Side-chain swaps in a minibinder against serine acetyltransferase

The target, a Microbacteriaceae serine acetyltransferase or one domain of it: MTLDSWRTRLIADYARMRPGSRFSISRFLITCLGNPGLVAATLLRLQELCVVNNKHRMAAFLRTLALKWTGADFLPGCQAGPGLLMHHPNGIVLGAGSRLGKNCTILQQVTLGERYANGLGPSTYPTLGDNVTIGAGAKVLGGVMIGDGVQVGANSVVLSDLPPGATAVGAPARAVQPKHQTGT

The starting 66-residue binder: DDDDDLFEAIFVALEAMEDAAGDGDKKAKKKVKKEIKKLYKKLNDEQKFLFFIMFAFFFAAFKLFR

The predicted pose of the binder on its target:
Amino acid sequence: MTLDSWRTRLIADYARMRPGSRFSISRFLITCLGNPGLVAATLLRLQELCVVNNKHRMAAFLRTLALKWTGADFLPGCQAGPGLLMHHPNGIVLGAGSRLGKNCTILQQVTLGERYANGLGPSTYPTLGDNVTIGAGAKVLGGVMIGDGVQVGANSVVLSDLPPGATAVGAPARAVQPKHQTGT
Amino acid sequence: DDDDDLFEAIFVALEAMEDAAGDGDKKAKKKVKKEIKKLYKKLNDEQKFLFFIMFAFFFAAFKLFR
């Protein structure tokens, strides 16, 4: 990740929070005063930059700062595409291997985490495509692939891959498909 | 390379903030401020932008939490 990539992600995050508003430093800082989700996104972007530059002590500090300031826990190593939206950052946990695409929306108390394999084998983390929405309290666990445009219902527990465009609900979550899944 | 100067400037600034919170030596604080100005002048416009954002956020956090 380059410095240009970092700046682009930050500006895109701002644009998600304030659609139609042109970015400026003053508008950005004022928006942070009333929007803890933008504070969280900014701390995530700074953490991502530190990890890529092998500044691991600073990344760990930024993790603690994000948790204390916003209630979100971003484990160093997690990565999100531009346009991340977290209206309510409290209780969000993004595990170190988590990968999110562009324009994802993550609600409060969401966990993107590893799935324990009885202490056997390597930890695995979710990969989300673009334009994914994870509803409040949902848990997405393990090395699952979440397709573009997926919506996960509140308090759902996702333990399996979800195809693009699916809506998934329940614990364990199941995809809710249109009644004619194929064009037969 | 260029990112190393940025992180050096950030690291020195964070140390200065910690020292300001403690019972620091006034002479040492003046030397640190001079070093920060020197490092900041090495930064290009994109690095100055990032340095400003990081410093603003760390300062706000220090005021809010100590």

The site is a largely helical, nonpolar surface with some charged residues, lying between target Leu3 and Trp69. All structures and outcomes are computed rather than measured, with each swap's effect inferred from the predicted interface. Swaps are always in the binder, and each candidate is made from and compared with the best design so far.

The first candidate swaps Leu50 to Gln and Phe65 to Ile in the third helix. Neither has known contacts, because the starting design cannot be placed reliably. The pair is predicted to harm binding and is dropped. No pose emerges to explain why.

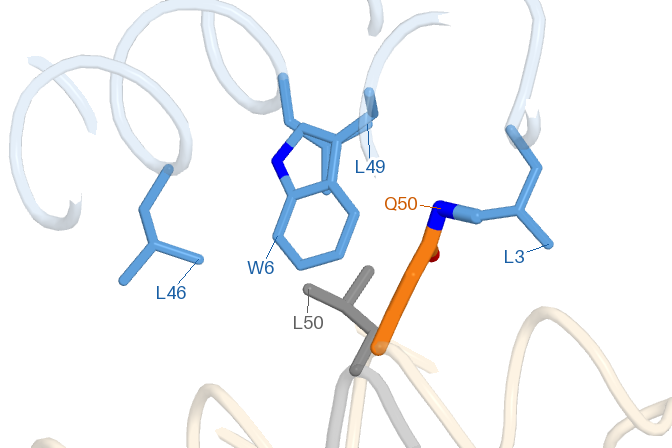
Leu50 to Gln near target Trp6 and Leu49, with the old side chain gray, the new one orange and target residues blue. These views use one predicted model apiece and draw its polar contacts as dashes; only those that persist from model to model count as bonds in the text.

With Phe57 to Leu and Ala60 to Glu, again at positions without known contacts, the binder is predicted to bind less tightly. Its placement stays uncertain, leaving the cause open.

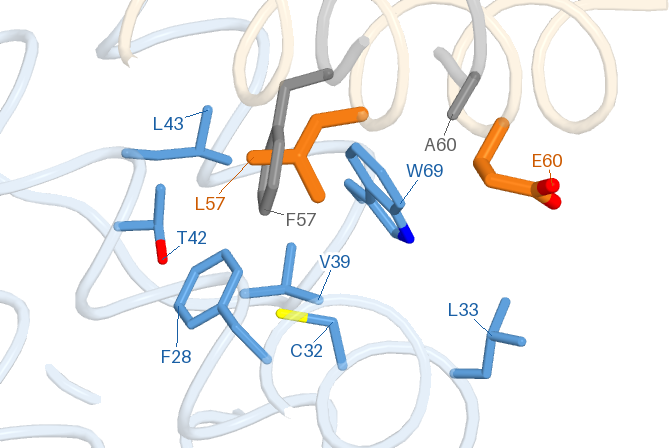
Phe57 to Leu and Ala60 to Glu near target Phe28, Val39 and Trp69.

Swapping Glu46 to Ser and Phe65 to Met in the same helix is expected to hurt binding. This candidate also lacks a reliable pose, and the starting design stays.

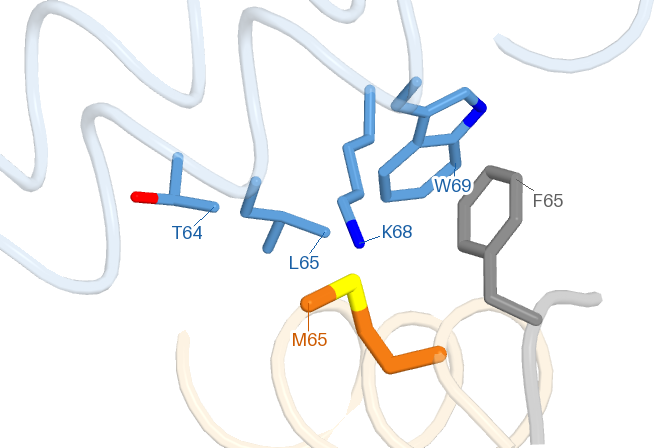
Phe65 to Met near target Leu65, Lys68 and Trp69.

The next candidate swaps Phe52 to Thr and Ala56 to Val, also in the third helix. This strengthens the predicted interaction, giving a new best design so far and a defined pose. Val56 rests against target Leu29, while Thr52 only grazes target Ile25. Valine's added nonpolar surface may help, as may removing a bulky ring.

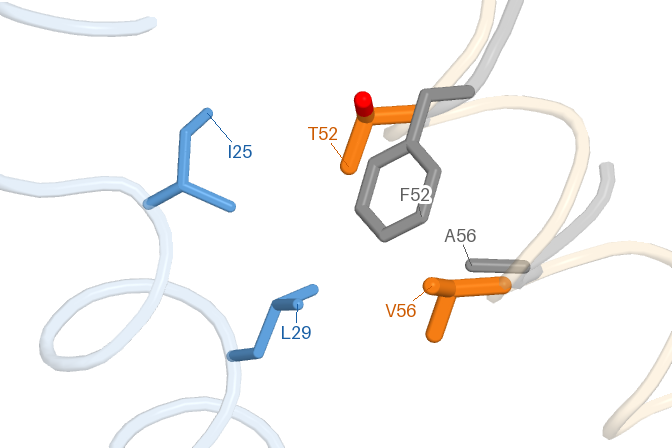
Phe52 to Thr and Ala56 to Val near target Ile25 and Leu29.

Leu50 to Met and Phe65 to Met follow. The leucine touches target Trp6 and Leu49, and the phenylalanine touches target Leu65, Lys68 and Trp69. For predicted binding, the pair is very harmful, and the pose dissolves. Flexible methionines may fit these surfaces poorly.

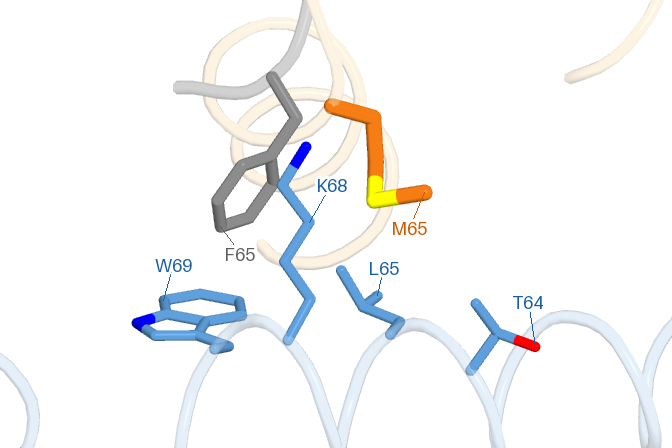
Phe65 to Met beside target Leu65, Lys68 and Trp69.

In the first helix, Asp3 to Asn and Phe7 to Leu replace residues touching target Leu3 and Cys50, respectively. The modelled binder holds far less tightly and has no dependable pose. Leucine may not reach as far as the ring, although the lost charge could also matter.

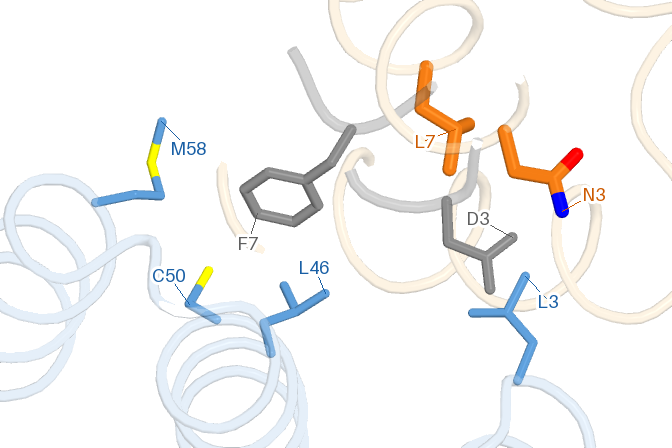
Asp3 to Asn and Phe7 to Leu, laid onto the earlier pose near target Leu3 and Cys50.

Asp4 to Tyr and Glu8 to Arg come next. Asp4 lies against target Lys55, while Glu8 has no regular partner. The change greatly hurts predicted binding and leaves placement uncertain. Trading acids for a ring and a positive charge may be unfavorable near that lysine.

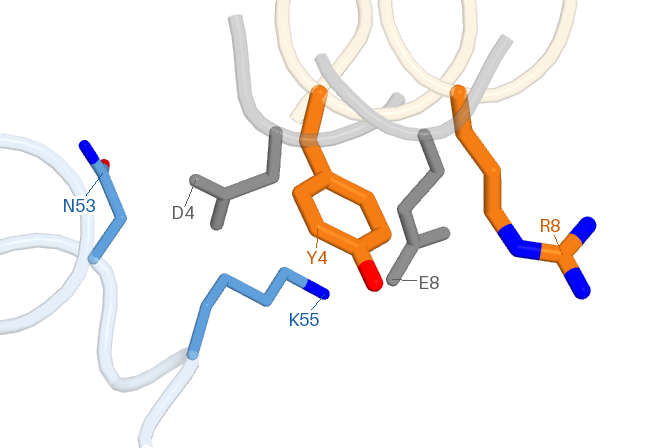
Asp4 to Tyr and Glu8 to Arg, laid onto the earlier pose near target Asn53 and Lys55.

The next swaps are Glu46 to Asp and Leu50 to Ala. Glu46 touches target Leu3, forms a salt bridge with target Arg7 and sits near the like-charged target Asp4. Leu50 meets target Trp6 and Leu49. The computed interaction strengthens greatly, and both swaps are kept. Asp46 retains the bridge, and Ala50 still touches Trp6. Binder Leu6 and Gln47 now reach target Leu3, and binder Asp3 reaches target Asn53, although contacts from binder Asp4 to target Lys55 and binder Phe57 to target Cys32 lapse. Shorter side chains may let the helices settle more snugly.

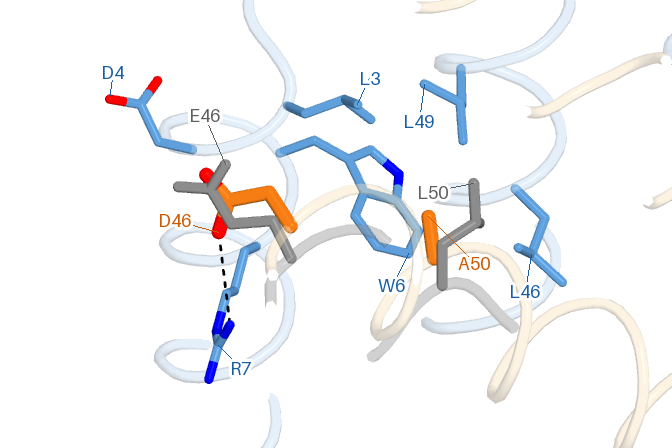
Glu46 to Asp and Leu50 to Ala near target Asp4, Trp6 and Arg7.

Asp46 to Val and Phe49 to Ile replace that bridging acid and a ring nestled among target Trp6, Arg7, Leu10, Phe23 and Ile25. The predicted harm is large, and no reliable pose remains. Valine cannot pair with arginine, and isoleucine probably fills less of the pocket.

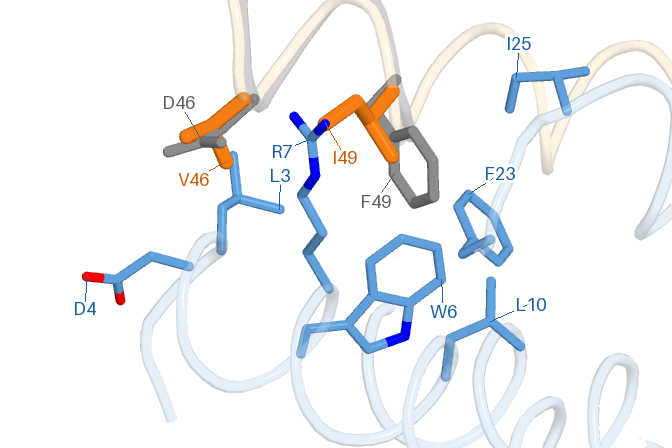
Asp46 to Val and Phe49 to Ile, laid onto the earlier pose near target Trp6, Arg7 and Phe23.

Phe49 to Tyr alters the same pocket, and Phe65 to Ile replaces the ring beside target Leu65, Lys68 and Trp69. The binder is expected to bind much less tightly. Tyr49 loses target Trp6 and Leu10, while Ile65 touches only target Phe61 and Lys68. The hydroxyl may suit the nonpolar pocket poorly, and isoleucine lacks a flat face to offer Trp69.

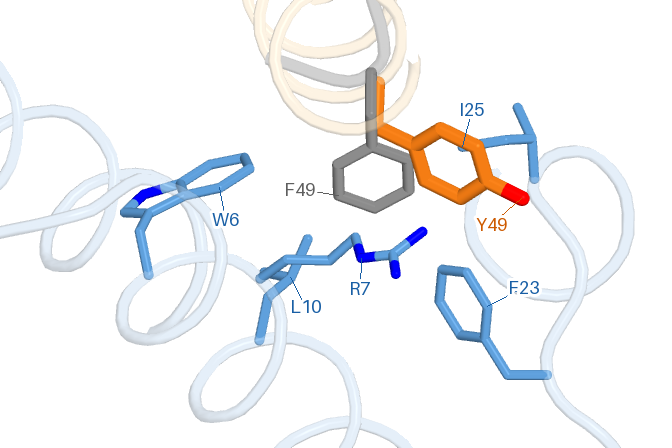
Phe49 to Tyr among target Trp6, Arg7, Leu10, Phe23 and Ile25.

Phe7 to Leu returns alongside Asp46 to Glu. Phe7 now touches target Cys50, Asn53 and Lys55, and Asp46 bridges to target Arg7. The change sharply hurts modelled binding, and the pose is lost. Glutamate supported a pose earlier, whereas both Leu7 candidates lack one, so the missing ring is the likelier cause.

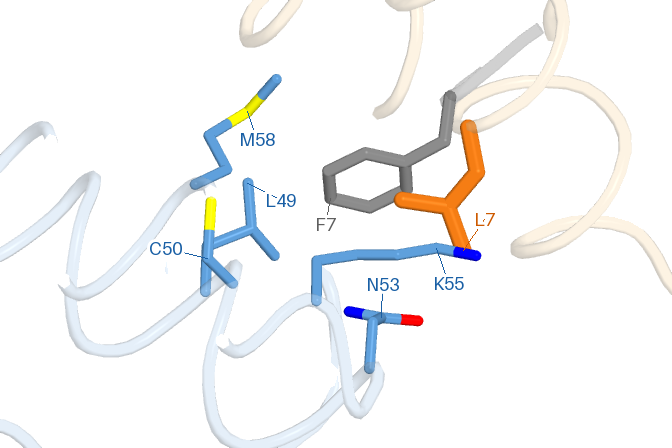
Phe7 to Leu, laid onto the earlier pose near target Cys50, Asn53 and Lys55.

Phe11 to Trp replaces a ring touching target Lys55 and Met58, while Phe49 to Gly alters the pocket by target Trp6. The predicted interaction weakens greatly. Trp11 keeps only Met58, Gly49 scarcely reaches Trp6, and binder Phe57 loses target Phe28 and Leu46. Glycine presumably empties the pocket and may loosen the helix.

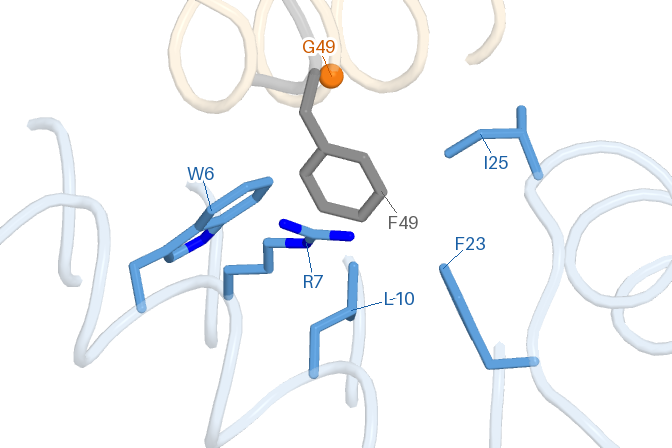
Phe49 to Gly among target Trp6, Arg7, Leu10, Phe23 and Ile25.

Asp3 to Gln and Leu64 to Met replace residues touching target Asn53 and Trp69, respectively. The pair benefits predicted binding and becomes the best design so far. Gln3 keeps Asn53 and adds target Leu3, while Met64 stays on Trp69. Glutamine's longer reach may explain the gain, but methionine could contribute.

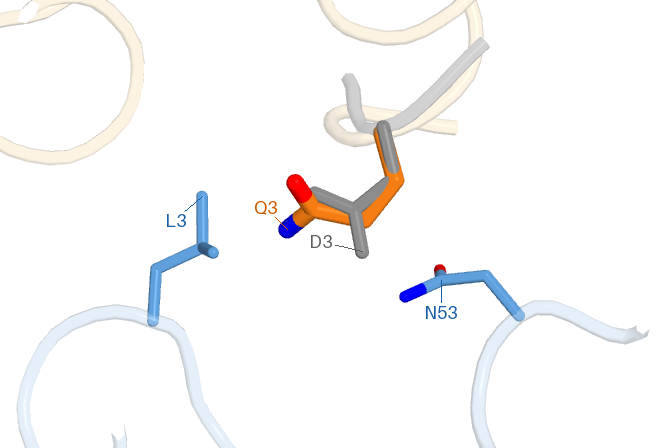
Asp3 to Gln beside target Leu3 and Asn53.

Asp2 to Glu and Asp4 to Ala affect binder residues that now have no consistent target contact. The binder is predicted to bind about as tightly, and neither swap is kept. The replacements also stay clear of the target, which probably explains the indifference.

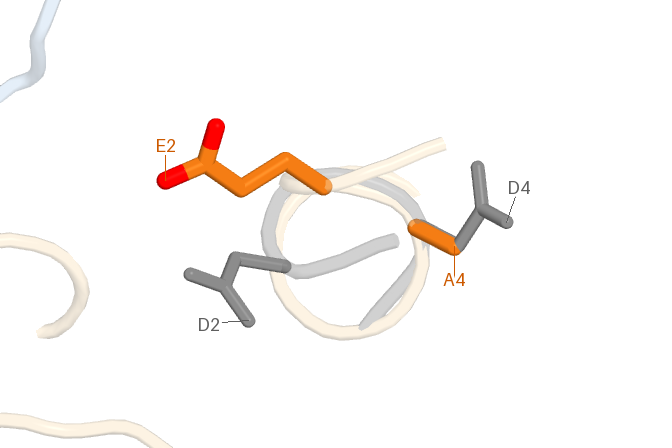
Asp2 to Glu and Asp4 to Ala, with no target residue close enough to draw.

Phe11 to Trp is then paired with Ala50 to Met. Phe11 touches target Lys55 and Met58, and Ala50 touches target Trp6. The change badly hurts computed binding. Trp11 again loses Lys55. Met50 adds target Leu3 and Leu49, but binder Asp46 and Gln47 lose Leu3, and binder Phe57 loses target Leu46. The longer side chain may prop the surfaces apart.

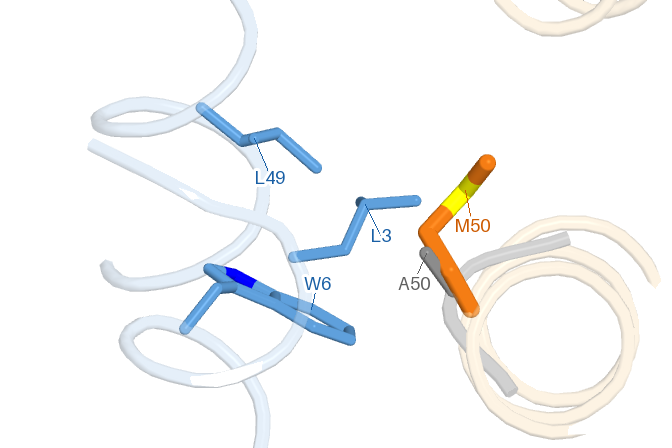
Ala50 to Met beside target Leu3, Trp6 and Leu49.

Leu6 to Met and Phe57 to Gln replace a leucine touching target Leu3 and a ring surrounded by target Phe28, Val39, Thr42, Leu43, Leu46 and Trp69. The predicted interaction weakens greatly, and no reliable pose survives. Placing a polar amide in that oily pocket is the likelier cause.

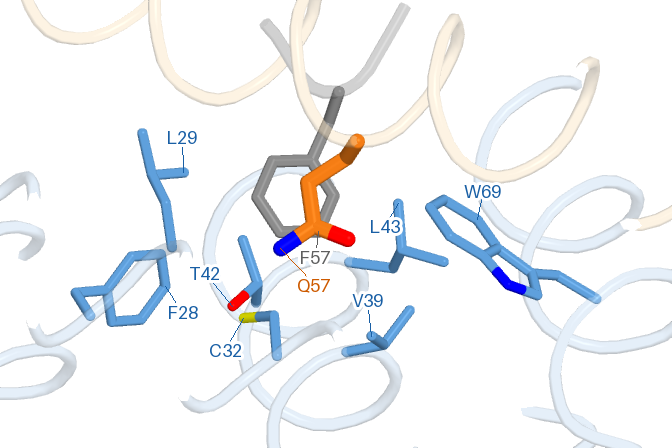
Phe57 to Gln near target Phe28, Val39, Leu43 and Trp69.

The best design overall carries Gln3, Asp46, Ala50, Thr52, Val56 and Met64. Its interface is confidently modelled, and its predicted binding is far better than that of the starting design.

Its sequence: DDQDDLFEAIFVALEAMEDAAGDGDKKAKKKVKKEIKKLYKKLNDDQKFAFTIMFVFFFAAFKMFR

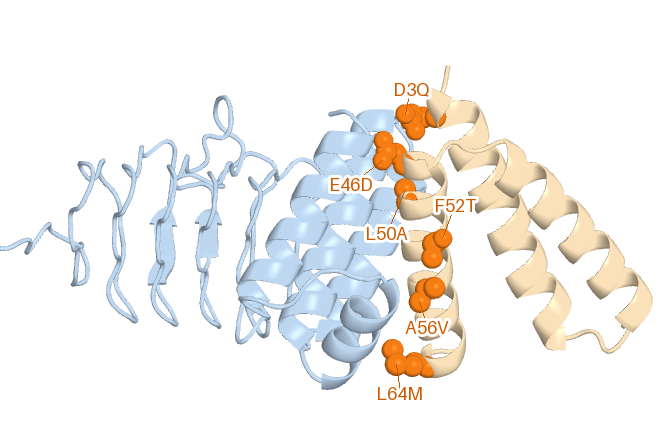
The final complex, with the target pale blue, the binder pale orange and side chains differing from the start as orange spheres.

Every swap came paired with another, so individual preferences remain inferences. The predictions favor a nonpolar third helix, with binder Phe49 in the pocket by target Trp6 and Phe23, Phe57 in the pocket by target Phe28 and Leu43, and Phe65 against target Trp69. Binder Ile53, Met54 and Phe58 extend that surface, though they were never varied. In the first helix, phenylalanine is favored at positions 7 and 11, beside target Lys55.

Around these rings, the predictions favor a short acid at binder position 46 to pair with target Arg7, even though target Asp4 remains close. They also favor alanine at 50, threonine at 52, valine at 56, glutamine at 3 and methionine at 64. They argue against replacing the interface phenylalanines, adding bulk at position 50 or introducing polar groups into either pocket.